An arginine stood out on the target, a DUF484 family protein from Plasticicumulans, as a long, charged side chain in a helical site rich in alanine and leucine. The binder was a three-helix minibinder of 71 residues. None of these designs was made or tested, so every structure and outcome is a computed prediction.

Target sequence: MSTPLSLPAALSAADAEAAVAHFLAEHPDFFGRHLELLATLSVPHPVGGGATSLVERQLGLLREQNAALRTRLAELVEVARGNDRLAARMQALALALIEARSLDEVLTVVPATLRDEFSADACCLRLAATATVAPPAGGVFIDATQFARYQHAIDGVRPVCGPLDEALARDLFETLPVASAALLPLRGGGWNGLLAIGSRDAARFGPGLGTLFLSRIAALVVQALEPHLGPLQA

Starting binder: SVTREQVDARAQEVKDRAIEVFGAGEKNRPQVDFMVAYFLILVPGVDDEDPFEFGFRQAMNLLDVIERRRQ

Predicted starting complex, target first:
Amino acid sequence: MSTPLSLPAALSAADAEAAVAHFLAEHPDFFGRHLELLATLSVPHPVGGGATSLVERQLGLLREQNAALRTRLAELVEVARGNDRLAARMQALALALIEARSLDEVLTVVPATLRDEFSADACCLRLAATATVAPPAGGVFIDATQFARYQHAIDGVRPVCGPLDEALARDLFETLPVASAALLPLRGGGWNGLLAIGSRDAARFGPGLGTLFLSRIAALVVQALEPHLGPLQA
Amino acid sequence: SVTREQVDARAQEVKDRAIEVFGAGEKNRPQVDFMVAYFLILVPGVDDEDPFEFGFRQAMNLLDVIERRRQ
Repeated sequence: MSTPLSLPAALSAADAEAAVAHFLAEHPDFFGRHLELLATLSVPHPVGGGATSLVERQLGLLREQNAALRTRLAELVEVARGNDRLAARMQALALALIEARSLDEVLTVVPATLRDEFSADACCLRLAATATVAPPAGGVFIDATQFARYQHAIDGVRPVCGPLDEALARDLFETLPVASAALLPLRGGGWNGLLAIGSRDAARFGPGLGTLFLSRIAALVVQALEPHLGPLQA
Repeated sequence: SVTREQVDARAQEVKDRAIEVFGAGEKNRPQVDFMVAYFLILVPGVDDEDPFEFGFRQAMNLLDVIERRRQ
């Protein structure tokens, strides 16, 4: 019957070391039972023969791989959290749009929601009929030739992000200081549109940012506008 | 991968739920159509890795919120 062992709490470092050494010598399976501890320990050893050097190098590589995997996992978690925040903002927009019952209400809701939920500093919406029909009152529509001026800034169906030249910025946002903007093409039955979103922060709508979320905003806005613009048939 | 039939089935579930919330009839067609579009816009592309059920749950949750507000 072996003497019970305990780790001394108040012993000298030499006595504690001796007790630990004795315990480990009497329990050669200790680290097999405590693999989590073994994985975190750092054991210095002298530079020696090739076999010892190879094991130390392999351990170092495995620790580097583990650290890299943990970093990648943390990055993926942050991407997922960013996606959740975007989904909540998308739901707020959809709720506001589906409750709008008239063209005027949609035109009010869009800039308000973009300001409140998407931190937009400026918003501009332009609509143009593709048929020769008198534009509705209220100044929302511009003629097709005025709308064509935006063709250089938009590439058809995808949102475009970046800085605006001064002429375009003045046209869309007048005197507001916009350093970056997102230009969202809107395509409907018998009408075209542009939703421009401006920010004072040059990085907010940088050209390298993904545009999937902006495409979804554009598609929702088109769906909200379409029932109110149906009389503009071709 | 998500098939066209799976997308159509879920779109029909969203439509049926939207009709339950808004009611049948011509006046409510735009709101029903908007909810179906909301689901479809949130469905990722045809890639296998995209969370198809996320779009469905988001649309159903929004309909629950709308129903609660109408009561």

Below, positions up to 71 belong to the binder and higher numbers to the target. The starting design served as the first lead.

Gln31 to Lys with Ile66 to Val had a neutral predicted influence on binding. On helix 2, Lys31 still lay against the target's Ile98 but lacked the glutamine's hydrogen bond to its backbone. On helix 3, the smaller Val66 only grazed Ile98. New packing between Arg69 and Glu99 may have offset these losses.

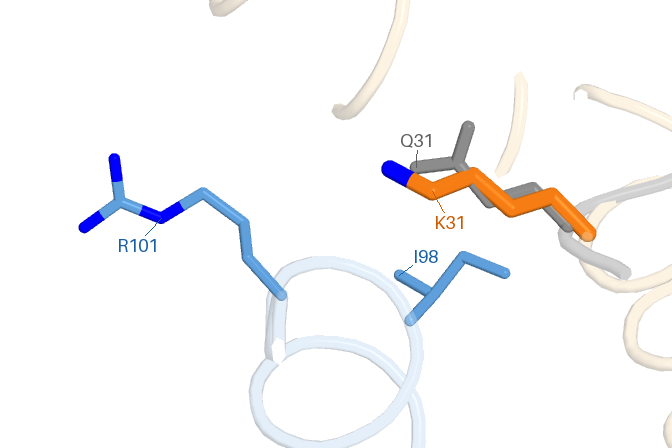
Gln31 to Lys near Ile98 and Arg101, with the old side chain gray, the new one orange and target residues blue. In every panel, a dashed line is a polar contact in that particular model; the text goes by what most predictions agree on, which may be fewer bonds.

For Ile41 to Glu, Leu42 to Ile and Val65 to Trp, affinity was estimated to be lower than the current lead's. Ile41 and Leu42, on helix 2, had both rested against the target's Arg216 and hydrogen-bonded to it through their backbones. Both bonds disappeared, and Glu41 kept only Ala219, losing Leu220. A negative charge near the arginine apparently could not replace hydrophobic packing, even with Trp65 now covering Leu95.

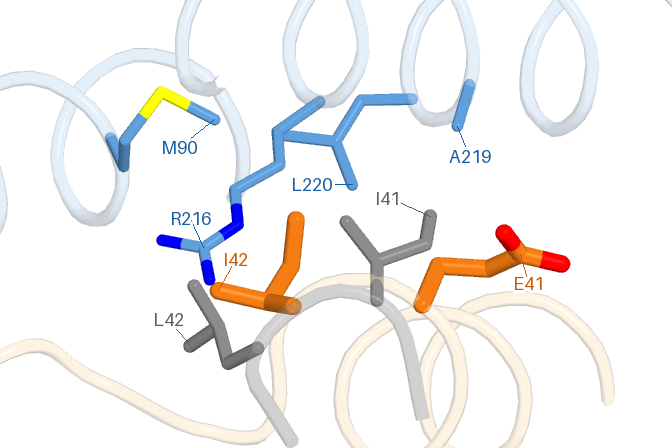
Ile41 to Glu and Leu42 to Ile, with Met90, Arg216, Ala219 and Leu220.

With Ile41 to Thr, Leu42 to Val and Leu62 to Phe, predicted affinity diminished. Phe62, on helix 3, kept the leucine's partners Gln91, Ala94 and Leu95. The shorter Thr41 reached only Ala219, and Val42 had no lasting contact, so the renewed loss of the Arg216 bonds seemed the likelier cause.

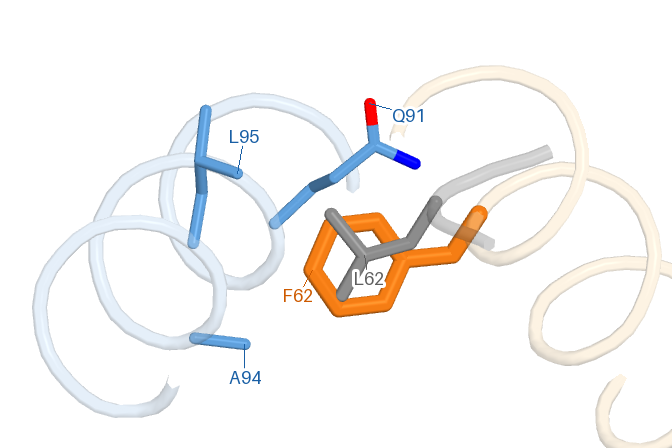
Leu62 to Phe beside Gln91, Ala94 and Leu95.

Pro30 to Glu with Leu62 to Phe ranked below the current lead in predicted affinity. On helix 2, Glu30 met the target's Pro227 as the proline had, and Phe62 held its contacts, but Gln31 lost its hydrogen bond to the Ile98 backbone. Removing the rigid proline may have unsettled its neighbor.

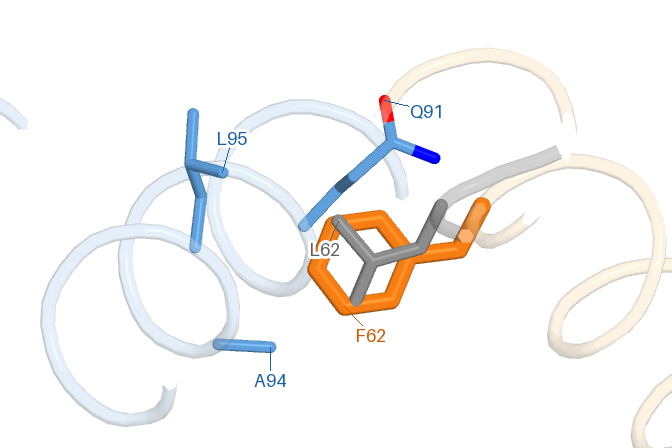
Leu62 to Phe, with the target's Gln91, Ala94 and Leu95.

The sequence containing Gln31 to Lys, Leu40 to Lys and Pro51 to Glu was predicted to bind more tightly, and it became the current lead. This time Lys31 kept both the packing and the backbone hydrogen bond at Ile98. Positions 40 and 51 made no lasting target contact before or after, and Leu42 lost its packing against Arg216. The contacts did not explain the gain, and no single mutation could be credited.

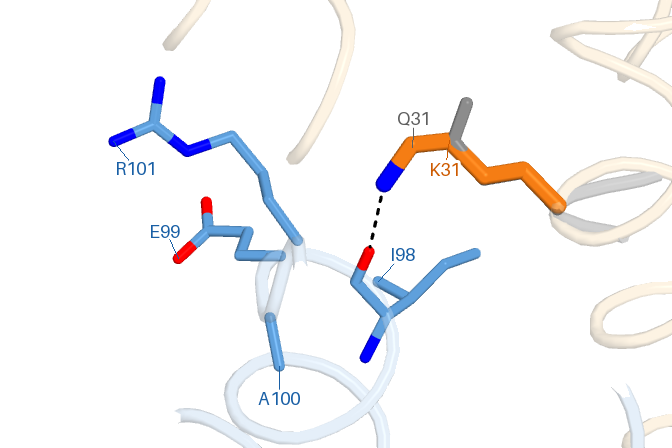
Gln31 to Lys alongside Ile98, Glu99, Ala100 and Arg101.

Phe34 to Leu, Tyr38 to Arg and Leu62 to Pro strongly disfavored binding in the model, which could no longer place the binder reliably. Phe34, on helix 2, had spanned Ala94, Leu97, Ile98, Leu220, Gln223 and Ala224, with Tyr38 beside it on Ala94 and Leu220. A smaller side chain, a charge on a nonpolar patch and a helix-breaking proline were all plausible causes.

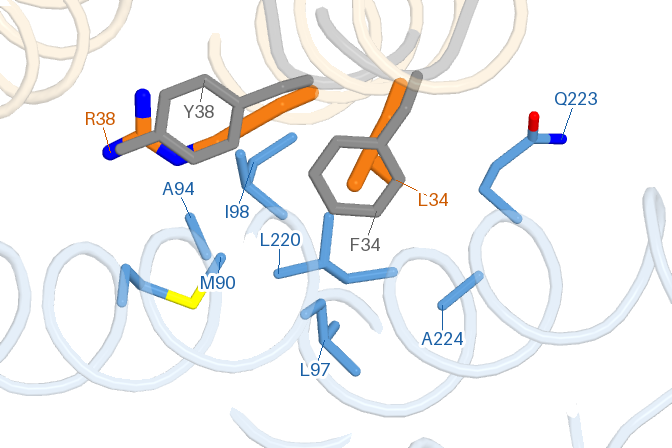
Phe34 to Leu and Tyr38 to Arg, with Met90, Ala94, Leu97, Ile98, Leu220, Gln223 and Ala224.

The Ile41 to Val and Arg69 to Trp variant had a lower estimated affinity than the current lead. Val41 preserved the backbone bond to Arg216 but no longer reached Ala219. On helix 3, Trp69 lay against Leu95 and Glu99 but, being uncharged, gave up the arginine's salt bridge to Glu99. Either loss could have mattered.

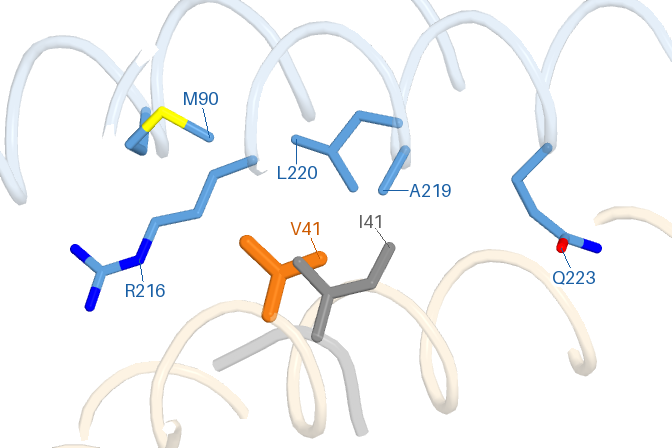
Ile41 to Val among Met90, Arg216, Ala219, Leu220 and Gln223.

After Pro44 to Ala and Leu62 to Phe, predicted affinity was retained. Loop position 44 only brushed Arg216 with either side chain, and Phe62 again matched the leucine's contacts. This suggested that the ring was tolerated, and that its companion mutations had caused the earlier declines.

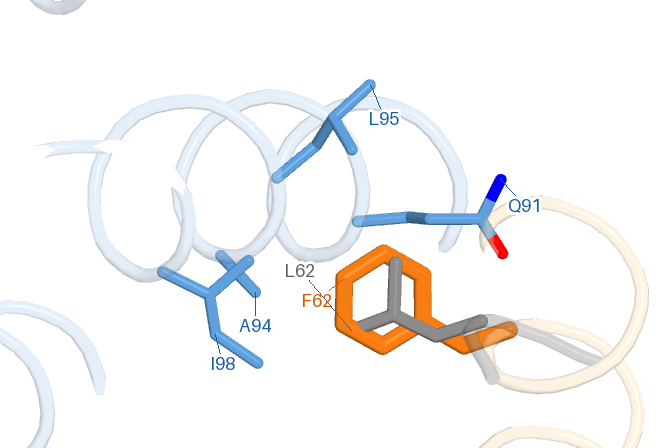
Leu62 to Phe against Gln91, Ala94, Leu95 and Ile98.

Phe22 to His, Phe34 to Glu and Leu62 to Val fell far below the current lead in predicted affinity, with no dependable bound arrangement. Phe22, on helix 1, had helped cover Ile98, and Val62 offered less reach than leucine. Glu34 was the strongest suspect, since burying a carboxylate among nonpolar side chains is costly, but it was not tried alone.

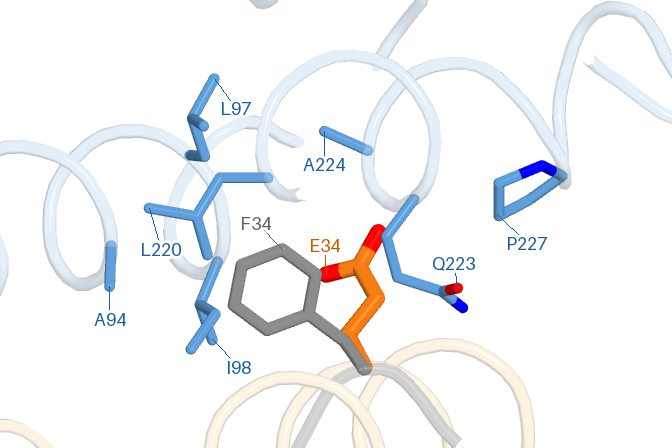
Phe34 to Glu, with Ala94, Leu97, Ile98, Leu220, Gln223, Ala224 and Pro227.

The sequence with Phe34 to Trp, Pro44 to Gln and Gln58 to Lys was expected to bind more loosely. Trp34 kept most of the phenylalanine's partners but lost Ala224, and Pro30 came away from Pro227, perhaps because the larger ring fitted less well. Gln44 remained marginal, while Lys58, on helix 3, settled against Ala87.

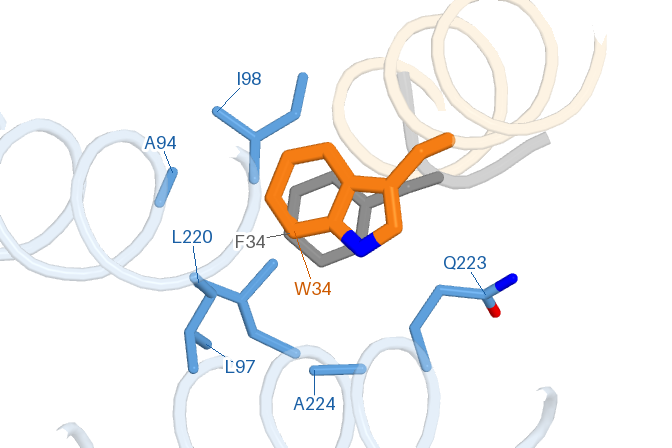
Phe34 to Trp amid Ala94, Leu97, Ile98, Leu220, Gln223 and Ala224.

Phe34 to Ile with Tyr38 to Ile heavily disfavored predicted binding and left the binder's placement uncertain. Both replacements were hydrophobic, so that property alone was apparently insufficient. Short, branched side chains probably could not cover the surface around Ala94 and Leu220 as the rings had.

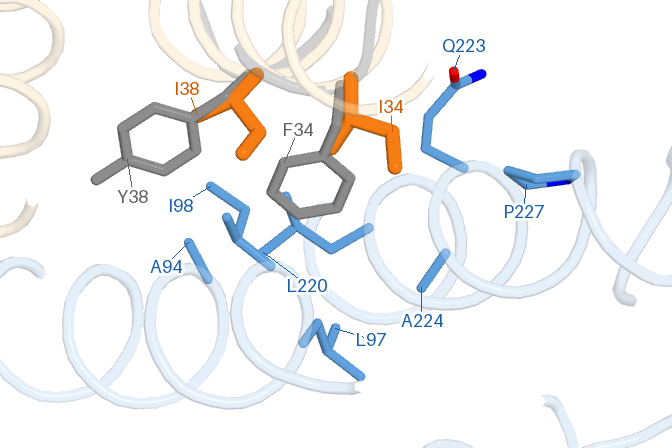
Phe34 to Ile and Tyr38 to Ile, with Ala94, Leu97, Ile98, Leu220, Gln223, Ala224 and Pro227.

For Phe22 to Leu with Tyr38 to Phe, estimated affinity was close to the current lead's. Phe38 covered Ala94 and Leu220 as the tyrosine had, suggesting that the ring mattered more than the hydroxyl. Leu22 made only slight contact with Ile98, while the binder's Asn61 gained a hydrogen bond to Gln91.

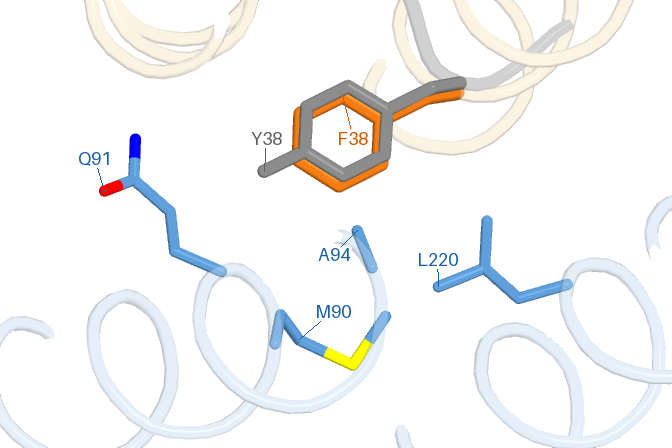
Tyr38 to Phe near Met90, Gln91, Ala94 and Leu220.

With Pro30 to Leu, Asp33 to Glu and Leu62 to Arg, predicted affinity diminished sharply, and no trustworthy complex emerged. Pro30 had rested on Pro227, whereas Asp33, also on helix 2, had only skimmed Gln223. Arg62 put a charge where leucine had met Ala94 and Leu95, a likely mismatch, though the other mutations may have contributed.

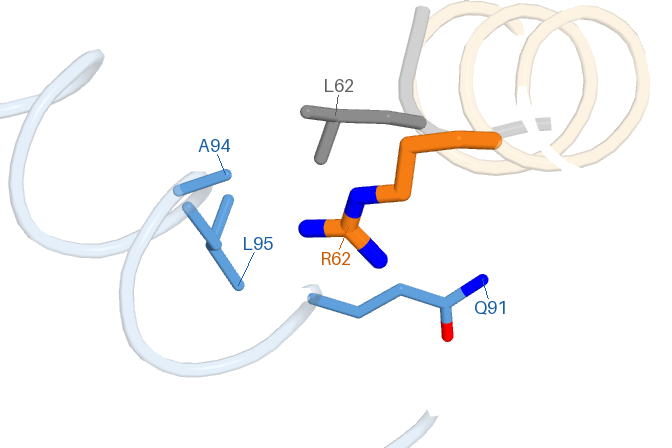
Leu62 to Arg, with Gln91, Ala94 and Leu95.

Met35 to Ala with Ile66 to Val ranked above the current lead in predicted affinity and replaced it. Ala35, on helix 2, and Val66 both withdrew to a light touch on Ile98. Lys31 traded its packing there for an added hydrogen bond to the Ala100 backbone, while Tyr38 and the backbone of Gln58 gained bonds to Gln91. Less bulk around Ile98 may have let the binder seat differently. Val66 had earlier appeared in a neutral variant, but neither mutation was tried alone.

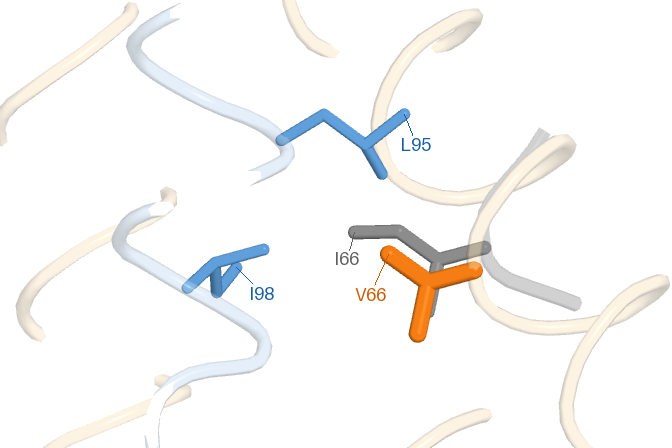
Ile66 to Val beside Leu95 and Ile98.

The sequence containing Val21 to Ile, Glu51 to Asp and Phe54 to Asp was predicted to bind about as tightly as the current lead. Positions 21 and 51 stayed clear of the target, and Asp54, on helix 3, gave up the phenylalanine's contact with Ala87. Hydrogen bonds from Lys31 to Ala100, Tyr38 to Gln91 and Gln58 to Ala87 also vanished, so none of these contacts seemed essential.

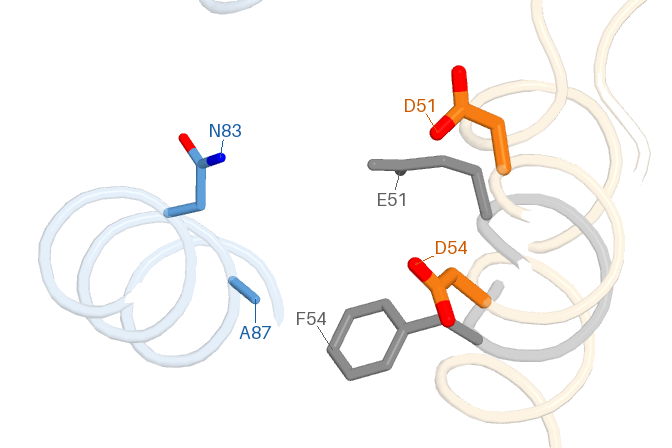
Phe54 to Asp and Glu51 to Asp, with Asn83 and Ala87.

Asp47 to Glu with Val65 to Glu was neutral for predicted binding. Loop position 47 remained off the interface, and Glu65, on helix 3, lay against Leu95 as the valine had, presumably through its nonpolar stem. The salt bridge between Arg69 and Glu99 was lost without evident cost.

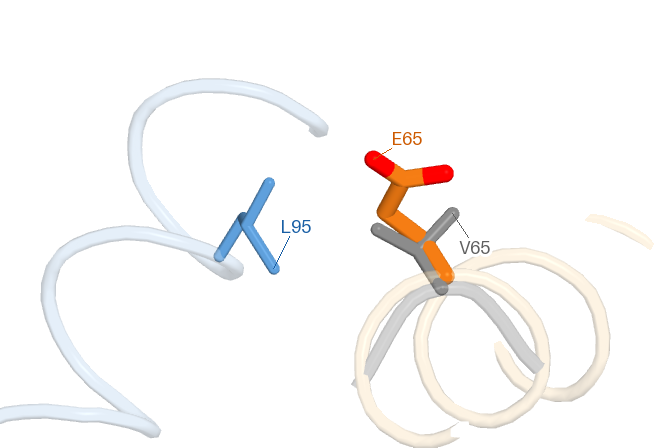
Val65 to Glu next to Leu95.

The best design overall carried Gln31 to Lys, Met35 to Ala, Leu40 to Lys, Pro51 to Glu and Ile66 to Val. Its predicted binding was far better than the starting design's, and its interface was modelled with confidence.

Final binder: SVTREQVDARAQEVKDRAIEVFGAGEKNRPKVDFAVAYFKILVPGVDDEDEFEFGFRQAMNLLDVVERRRQ

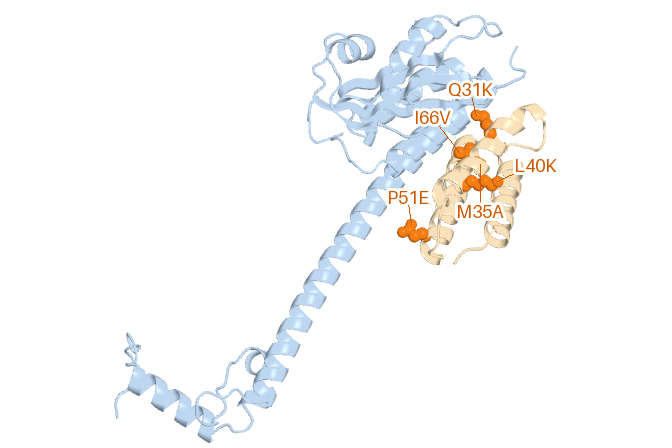
The final complex, with the target pale blue, the binder pale orange and side chains that differ from the start as orange spheres.

The predictions favored a hydrophobic, aromatic center: phenylalanine at binder position 34, between the target's Ile98 and Leu220, and tyrosine or phenylalanine at 38. Leucine or phenylalanine suited position 62, over Ala94 and Leu95. At one end, Ile41 and Leu42 held the target's Arg216 through backbone hydrogen bonds, with Ile41 also covering Ala219 and Leu220. At the other, the favored arrangement had Pro30 against Pro227, Lys31 bonding to the target's backbone, and small side chains at 35 and 66 together. Arg69 reached Leu95 and Glu99, although its salt bridge appeared dispensable, and positions 22, 54 and 65 tolerated some change.

Because mutations came in groups, the cautions were inferences. The predictions argued against charges at 34, 38 and 62, proline within helix 3, loss of the aromatic pair, tryptophan at 34, replacement of Pro30, and shorter or polar side chains at 41.